Recognition of the glycine cleavage system H protein by an antibody Fv

A lysine projects from a loop of the bacterial glycine cleavage system H protein, with a glutamate as its next neighbour. An antibody approaching this site meets two opposite charges side by side, along with nonpolar side chains from the surrounding loops and helices.

Target sequence: MKVLEGLKYSKEHEWVKVLEDNKVSVGITDFAQDELGDIVFVNLPAVGQEIKVGETLASLESVKSASDVYSPVSGKVVEVNEKLKNSPEIINDDPYGEGWIAVIELSDVSVLDTLMSAEEYKQFIGE

Starting Fv: VH: QVQLVQSGAEVKKPGASVKVSCKAFGYDFLLYDIHWVRQAPGQGLEWVGWIKPRRDKTNYAQKFQGRVTMTRDTSISTAYMELSRLRSDDTAVYYCARDGIFLILFGIWGQGTMVTVSS VL: DIQMTQSPSSVSASVGDRVTIACRASESIVKLLNWYQQRPGKAPQLLIYAASSLHSGVPSRFSGSGSGTDFTLTINSLQPEDFATYYCQQYAGSRVTFGGGTKLEIK

Predicted structure:
């Protein structure tokens, strides 16, 4: 399973990429997409939506099951990946790149310090 | 106030089963995993496993595979741990503990349930 | 599973002393380690998470350090309420193990 350096990770297999001082993009890890299998539907959040850490950010449906994506951060959703509406398989193909789900403007940047580094996440998943 | 309240003490004979409950108050039961940890008299802490309430997904310590079943009832915000084929060395206080959202850490613990296995 | 070896198993110290407790993992866990305090007859309480981060409300006389395989919990200026048993806990591989515990007795 690939783990991309420079990202932050949650125990629920979400990744966080810092875009600017107070903006991050969020997606699911290569480990998570592999466990889910082929993703056939993504229920995206609304732009402007307030989100708290631990709340459902998005819902994924795969051929095997349904799964929620929990927000690893608190803030306001400022952008969503509209491509996922018609091409949810992008998450399977490029989970760290084109498979991003939402961009969030953080209410508290210190939450990033509570997430795992790539090295910690590798050890967490047993890689 | 956030708390976990466990069922009362149990006395069981060897070979029986026990089911301990853990009721959650003051938070969204679906957001946090519940872990079970036991402690035999005068001994250390021993992890039994966890359950994800939203998905009813479980992960058990190897020692308990095949003897433990963790379940939950989301309508009453309650997690359960059932341990079968009890032996005297299963005598312990059984705790439930709430996991963190980001890291596995136990910030909230139930009061403990004493399970005594004796003939 | 990853084995956690905790030392010493017990220690006697006086109020005001500095106490150091060690925890060793059988393989690298990076910083996937927490520390707990358990007072007699009570459930454990979280002290330190991610090897070195203080949990909310924990006095600053407690500190954690280490990464990889070797970790320490330090209590500076021991207080009477610190008389308890201390446990480390790891969660690498999405599985939990505890150290054997260190009983701190006040002399």
């Amino acid at each position: 399973m690939k783990v991309l350096e420079g990202l932050k990770y949650s125990k629920e297999h979400e990744w966080v990429k810092v875009l600017e001082d107070n903006k991050v993009s969020v997606g699911i890890t290569d480990f998570a997409q592999d466990e889910l299998g082929d993703i056939v539907f993504v229920n995206l959040p609304a732009v402007g939506q307030e989100i708290k850490v631990g709340e459902t950010l998005a819902s994924l449906e795969s051929v095997k099951s349904a799964s929620d994506v929990y927000s690893p951060v608190s803030g306001k959703v400022v952008e969503v990946n509209e491509k996922l509406k018609n091409s949810p398989e992008i998450i399977n193909d490029d989970p760290y790149g084109e498979g991003w789900i939402a961009v969030i403007e953080l209410s508290d940047v210190s939450v990033l310090d509570t997430l795992m580094s790539a090295e910690e996440y590798k050890q967490f998943i047993g890689e | 106030q956030v708390q976990l309240v466990q069922s009362g003490a149990e006395v069981k004979k060897p070979g029986a089963s026990v089911k301990v409950s853990c009721k959650a108050f003051g938070y969204d039961f679906l957001l946090y995993d519940i872990h079970w940890v036991r402690q035999a008299p005068g001994q250390g802490l021993e992890w039994v496993g966890w359950i994800k309430p939203r998905r009813d997904k479980t992960n058990y310590a190897q020692k308990f595979q095949g003897r433990v079943t963790m379940t939950r009832d989301t309508s009453i915000s309650t997690a359960y741990m059932e341990l079968s084929r009890l032996r005297s060395d299963d005598t312990a206080v059984y705790y439930c503990a709430r996991d963190g959202i980001f890291l596995i850490l136990f910030g909230i613990w139930g009061q403990g349930t004493m399970v005594t296995v004796s003939s | 599973d990853i084995q956690m070896t905790q030392s010493p198993s017990s220690v006697s110290a006086s109020v005001g002393d500095r106490v150091t407790i060690a925890c060793r993992a059988s393989e690298s866990i990076v910083k996937l380690l927490n520390w707990y305090q358990q007072r007699p007859g009570k459930a454990p309480q979280l002290l330190i998470y991610a090897a070195s981060s203080l949990h909310s409300g924990v006095p600053s006389r407690f500190s954690g350090s280490g990464s990889g395989t070797d970790f320490t919990l330090t209590i500076n200026s021991l207080q009477p309420e610190d008389f308890a048993t201390y446990y480390c806990q790891q969660y690498a591989g999405s599985r939990v193990t505890f150290g054997g515990g260190t009983k701190l007795e006040i002399k």

All structures and binding outcomes here are computational estimates, and none has been measured. HC and LC mark the binder's heavy and light chains, and residues without a prefix belong to the target. Numbering runs sequentially along each chain and follows no antibody scheme.

In the starting model the lysine, K11, forms salt bridges with HC D33 and HC D99, while E12 pairs with HC K52. CDR-H2 also reaches Y70, and CDR-H3 lies against V53, P72 and L115. The light chain covers M116 and the helical residues E119, E120, Q123 and F124. Each mutant carries one swap and is compared with the incumbent, the best design up to that point.

Mutant 1. HC G100Q puts a long polar side chain on a CDR-H3 glycine that only grazes K11. With this swap, the binder is expected to bind less tightly. The mutant cannot be placed reliably on the target, so its contacts are unknown. The loop may lack room for glutamine, or may need a backbone conformation that glycine adopts more easily. The starting design remains the incumbent.

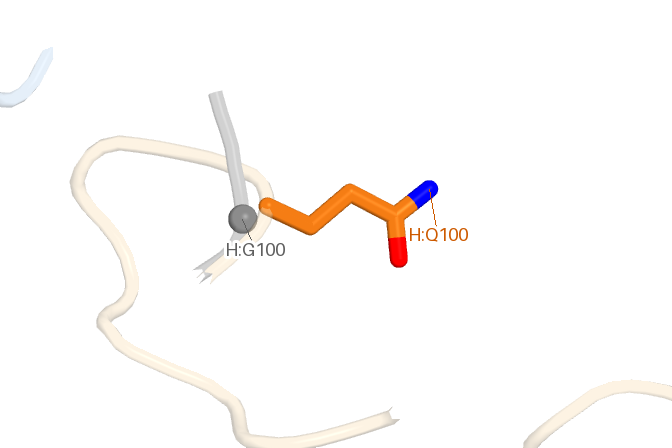
HC G100Q is overlaid on the earlier design's pose, with the old side chain gray and the new one orange; target residues, blue in the close-ups, are too distant to appear here. In every panel, a dashed line is a polar contact in that particular model; some don't hold up in repeat predictions, and the text doesn't count them.

Mutant 2. LC S28N exchanges a hydroxyl for an amide in CDR-L1, where the serine's backbone forms a hydrogen bond with Q123. Predicted affinity following the swap turns out essentially unchanged. The asparagine only brushes Q123, and elsewhere HC R54 gains a hydrogen bond to T56. Either the bond to Q123 is worth little or the changes offset each other. The serine is kept.

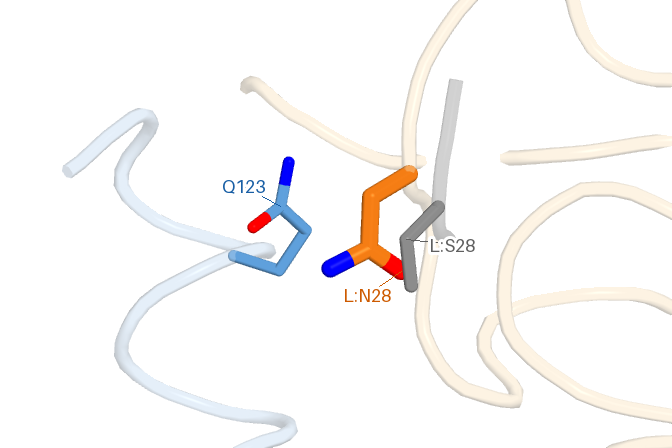
LC S28N is shown beside target Q123.

Mutant 3. LC S94M replaces a small polar residue of CDR-L3 with a long, flexible, nonpolar one. The serine rests against F124 and makes two hydrogen bonds to its backbone, one from the main chain and one from the hydroxyl. Once the swap is introduced, the Fv is predicted to become a far tighter binder. Methionine gives up the hydroxyl's bond, preserves the main-chain bond and the packing against F124, and extends to F31. Covering a second aromatic ring probably repays the lost polar contact with much to spare, since a hydroxyl can bond to water about as well as to a protein. This mutant becomes the incumbent.

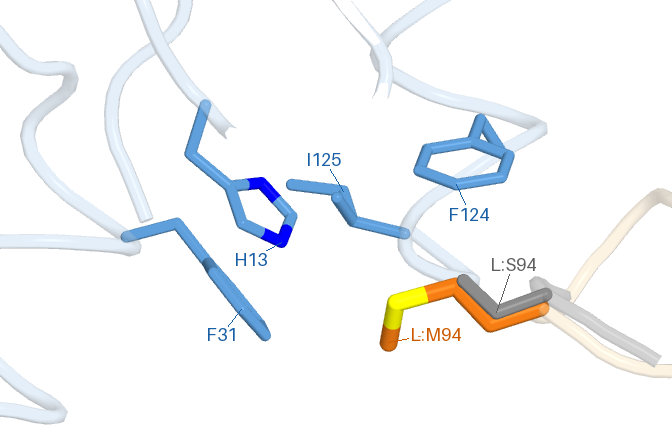
LC S94M is shown with target H13, F31, F124 and I125.

Mutant 4. LC Y91W enlarges an aromatic residue of CDR-L3 that lies against F124. In the presence of the swap, modelled binding to the target appears enhanced. The tryptophan touches both F124 and M116. The heavy chain adjusts as well: HC L103 leaves M116, HC I104 moves from F124 to K11, and HC R55 settles against Y70. The broader indole seems to span the nonpolar patch better than tyrosine does, although the accompanying shifts may contribute. The swap is carried forward.

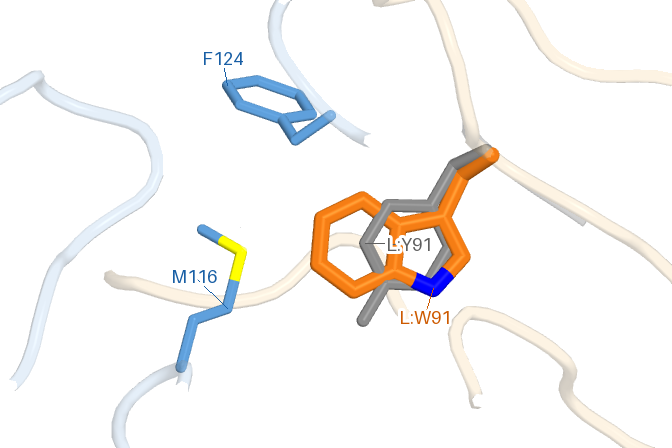
LC Y91W is shown with target M116 and F124.

Mutant 5. HC L103I moves the branch point of a CDR-H3 side chain closer to the backbone. In the incumbent, the leucine packs against T114. The swap leaves the Fv a stronger binder by prediction. Isoleucine itself makes only glancing contact with K11, T114 and M116, but the HC G100 backbone gains a hydrogen bond to K11, and HC R54 gains one to Y70. Direct packing does not explain the improvement; the β-branched residue may instead steady the loop in a favorable shape. The isoleucine joins the incumbent.

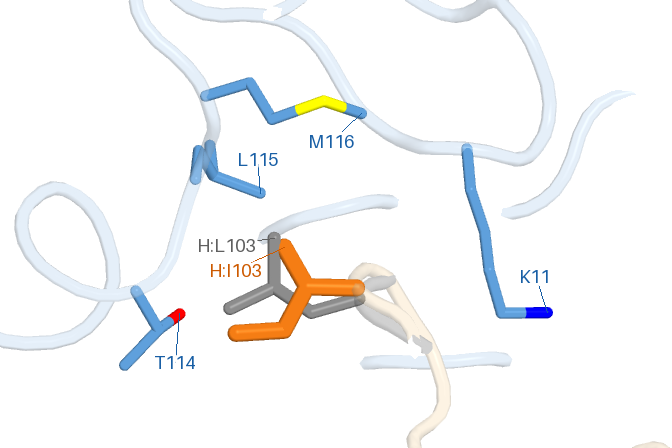
HC L103I is shown with target K11, T114, L115 and M116.

Mutant 6. HC L31D places a carboxylate in CDR-H1, where leucine lies against the target's G54. When this swap is put into the binder, computed affinity falls steeply. No trustworthy model of the complex emerges, so the reason is conjecture. A glycine offers a small, uncharged surface, and an aspartate pressed against it would shed water without finding a countercharge. The leucine stays.

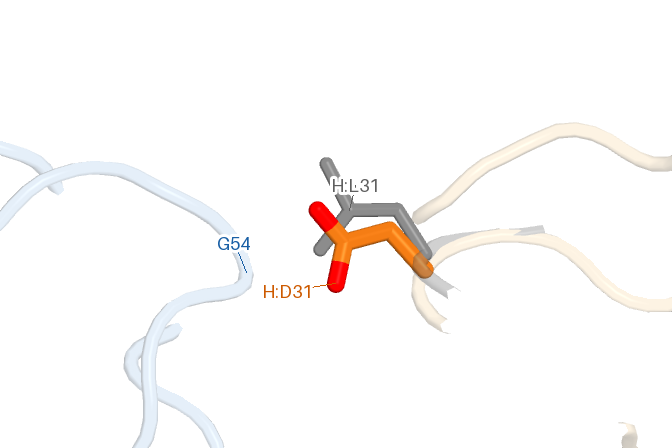
HC L31D is overlaid on the earlier design's pose beside target G54.

Mutant 7. HC R54D reverses a charge in CDR-H2. The arginine packs against Y70 and forms hydrogen bonds with both Y70 and the backbone of the target's G54. With aspartate in its place, the binder is expected to bind less tightly. A hydrogen bond to Y70 survives, but the packing and the bond to G54 disappear, and HC R55 loses its bond to the D68 backbone. The shorter reach is a likely cause, and the new carboxylate also sits close to the negative charge of D68. The incumbent is unchanged.

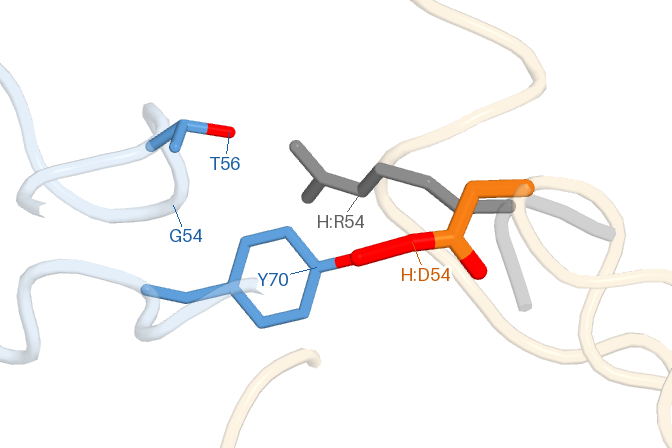
HC R54D is shown with target G54, T56 and Y70.

Mutant 8. HC R54S replaces the same arginine, which bridges G54 and Y70, with a small neutral residue. Computed affinity following this swap turns out lower. Serine, like aspartate, keeps only the hydrogen bond to Y70, and HC R55 again loses its bond to the D68 backbone. Because serine is uncharged, repulsion cannot account for both results. The simpler inference is that neither short residue can lie along Y70 while also reaching G54. The arginine is retained.

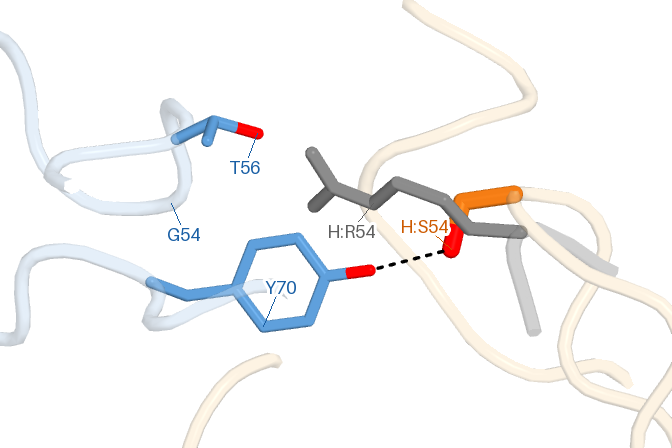
HC R54S is shown with target G54, T56 and Y70.

Mutant 9. LC W91Y restores the original tyrosine, now alongside HC I103, in place of the tryptophan that spans M116 and F124. In the presence of this swap, predicted binding appears diminished. Tyrosine touches F124 alone. HC I103 picks up M116, and HC F102 gains V111 and T114 while leaving S10. HC I104 parts from K11, and HC R55 loses its bond to the D68 backbone. The heavy chain's new contacts apparently do not make up for the larger ring, which is favored with either leucine or isoleucine at HC 103. The incumbent keeps its tryptophan.

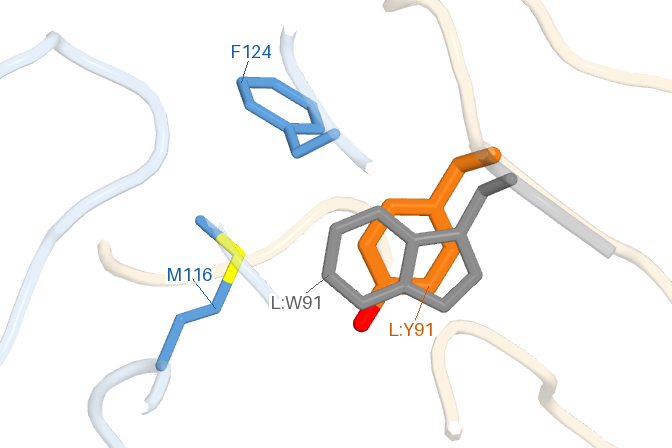
LC W91Y is shown with target M116 and F124.

Mutant 10. LC G93A adds a methyl group to a CDR-L3 glycine whose main chain is hydrogen-bonded to the main chain of Q123 and F124. With the swap present, modelled binding appears largely unaffected. Alanine makes the same bonds. Recognition here seems to depend on the backbone, with the methyl accommodated but adding little. The swap is not carried forward.

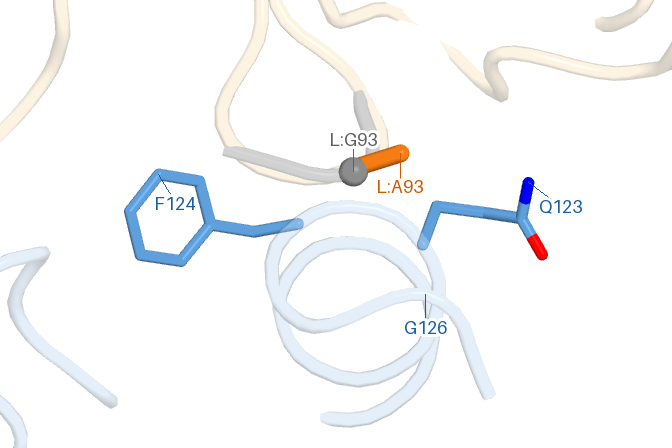
LC G93A is shown with target Q123, F124 and G126.

Mutant 11. LC A92G removes the methyl group from the preceding residue, which rests against Q123. By prediction, the swap leaves the Fv about as good a binder as before. Glycine makes only faint contact with Q123 and F124. The alanine's small contact with a polar residue probably contributes little. The incumbent stands.

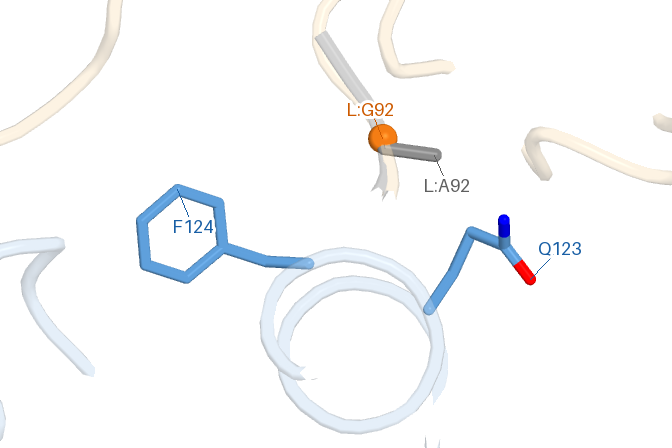
LC A92G is shown with target Q123 and F124.

Mutant 12. HC I101L exchanges one isomer for another at a CDR-H3 position that lightly touches K11, E12 and V53. When leucine is put into the binder here, predicted affinity holds about level. The same light contacts remain, which suggests that the fit is too loose to distinguish the two shapes. The isoleucine stays.

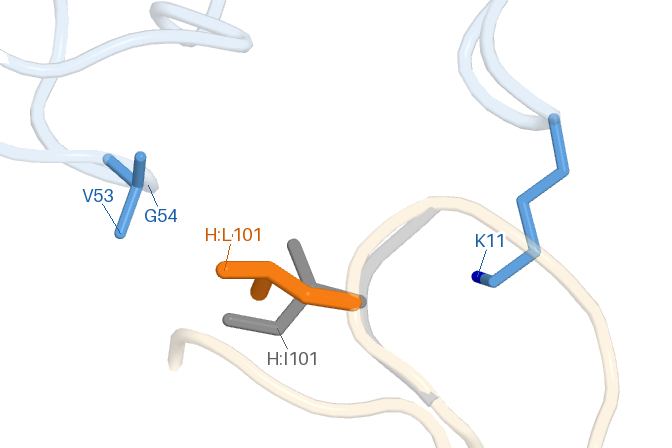
HC I101L is shown with target K11, V53 and G54.

Mutant 13. HC F102V trades an aromatic ring in CDR-H3 for a compact branched side chain. The phenylalanine contacts S10, V53, S71, P72 and L115, and shares a main-chain hydrogen bond with K11. With this swap, the binder is expected to bind more tightly. Valine keeps that bond and the packing against S10, P72 and L115, but gives up V53 and S71. Meanwhile HC I101 closes onto V53, and LC L32 onto M116. The ring may have been a little too bulky for the site, holding other residues off the surface despite its own extensive contacts. This mutant becomes the incumbent.

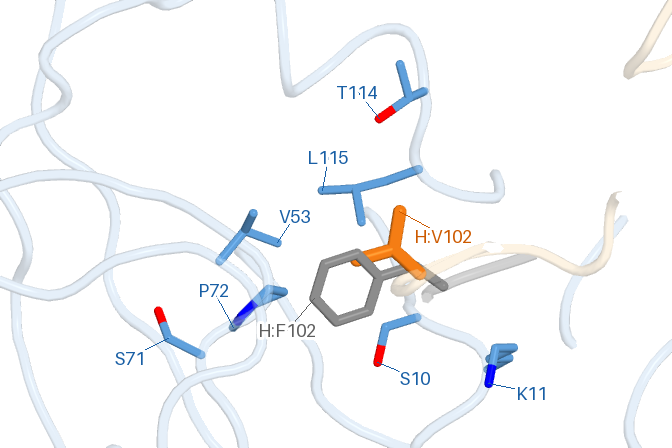
HC F102V is shown with target S10, K11, V53, S71, P72, T114 and L115.

Mutant 14. HC D99Y substitutes a large neutral aromatic residue for the CDR-H3 aspartate that forms a salt bridge with K11. Predicted affinity following the swap turns out far lower. The mutant's position on the target is too uncertain for contacts to be assigned. Tyrosine cannot supply the countercharge, and its ring may also crowd the lysine; this one swap does not separate the two effects. The aspartate is kept.

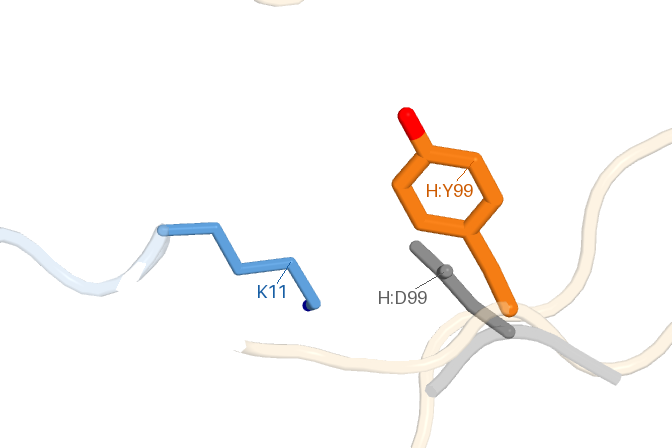
HC D99Y is overlaid on the earlier design's pose beside target K11.

The best design overall is mutant 13, which combines LC S94M, LC Y91W, HC L103I and HC F102V. It is predicted to bind far more tightly than the starting Fv, and its interface is modelled with confidence.

Final Fv: VH: QVQLVQSGAEVKKPGASVKVSCKAFGYDFLLYDIHWVRQAPGQGLEWVGWIKPRRDKTNYAQKFQGRVTMTRDTSISTAYMELSRLRSDDTAVYYCARDGIVIILFGIWGQGTMVTVSS VL: DIQMTQSPSSVSASVGDRVTIACRASESIVKLLNWYQQRPGKAPQLLIYAASSLHSGVPSRFSGSGSGTDFTLTINSLQPEDFATYYCQQWAGMRVTFGGGTKLEIK

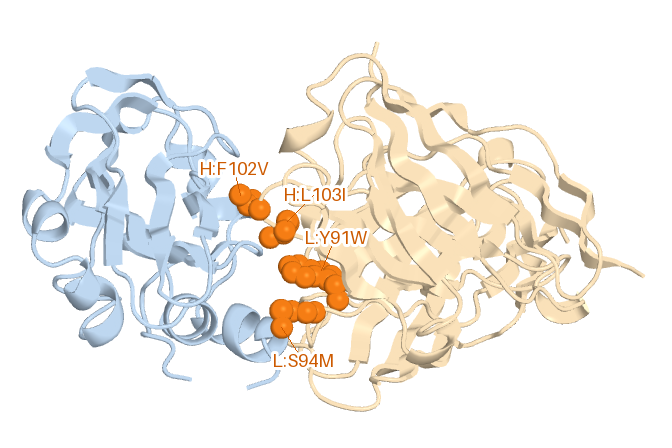
The whole final complex is shown with the target pale blue, the binder pale orange, and the side chains that differ from the start as orange spheres.

The predictions favor a binder that covers the target's F31, M116 and F124 with sizeable nonpolar side chains: methionine at LC 94 to reach both phenylalanines, and tryptophan at LC 91 to span M116 and F124. The backbone of LC 93 and LC 94 supplies hydrogen bonds beside this patch. Around K11, the favored design has aspartate at HC 99, supported by the untested HC D33, and β-branched residues in the same CDR-H3 loop, valine at HC 102 and isoleucine at HC 103. The surface at G54 and Y70 is best served by leucine at HC 31 and the long arginine at HC 54.

Conservative swaps at LC 28, LC 92, LC 93 and HC 101 make little predicted difference. The computed outcomes argue most strongly against replacing the HC 99 carboxylate with a bulky neutral ring and against placing an acid at HC 31. They also disfavor short side chains at HC 54, glutamine in place of HC G100, and phenylalanine at HC 102, where a smaller residue appears to let the rest of the interface fit more closely.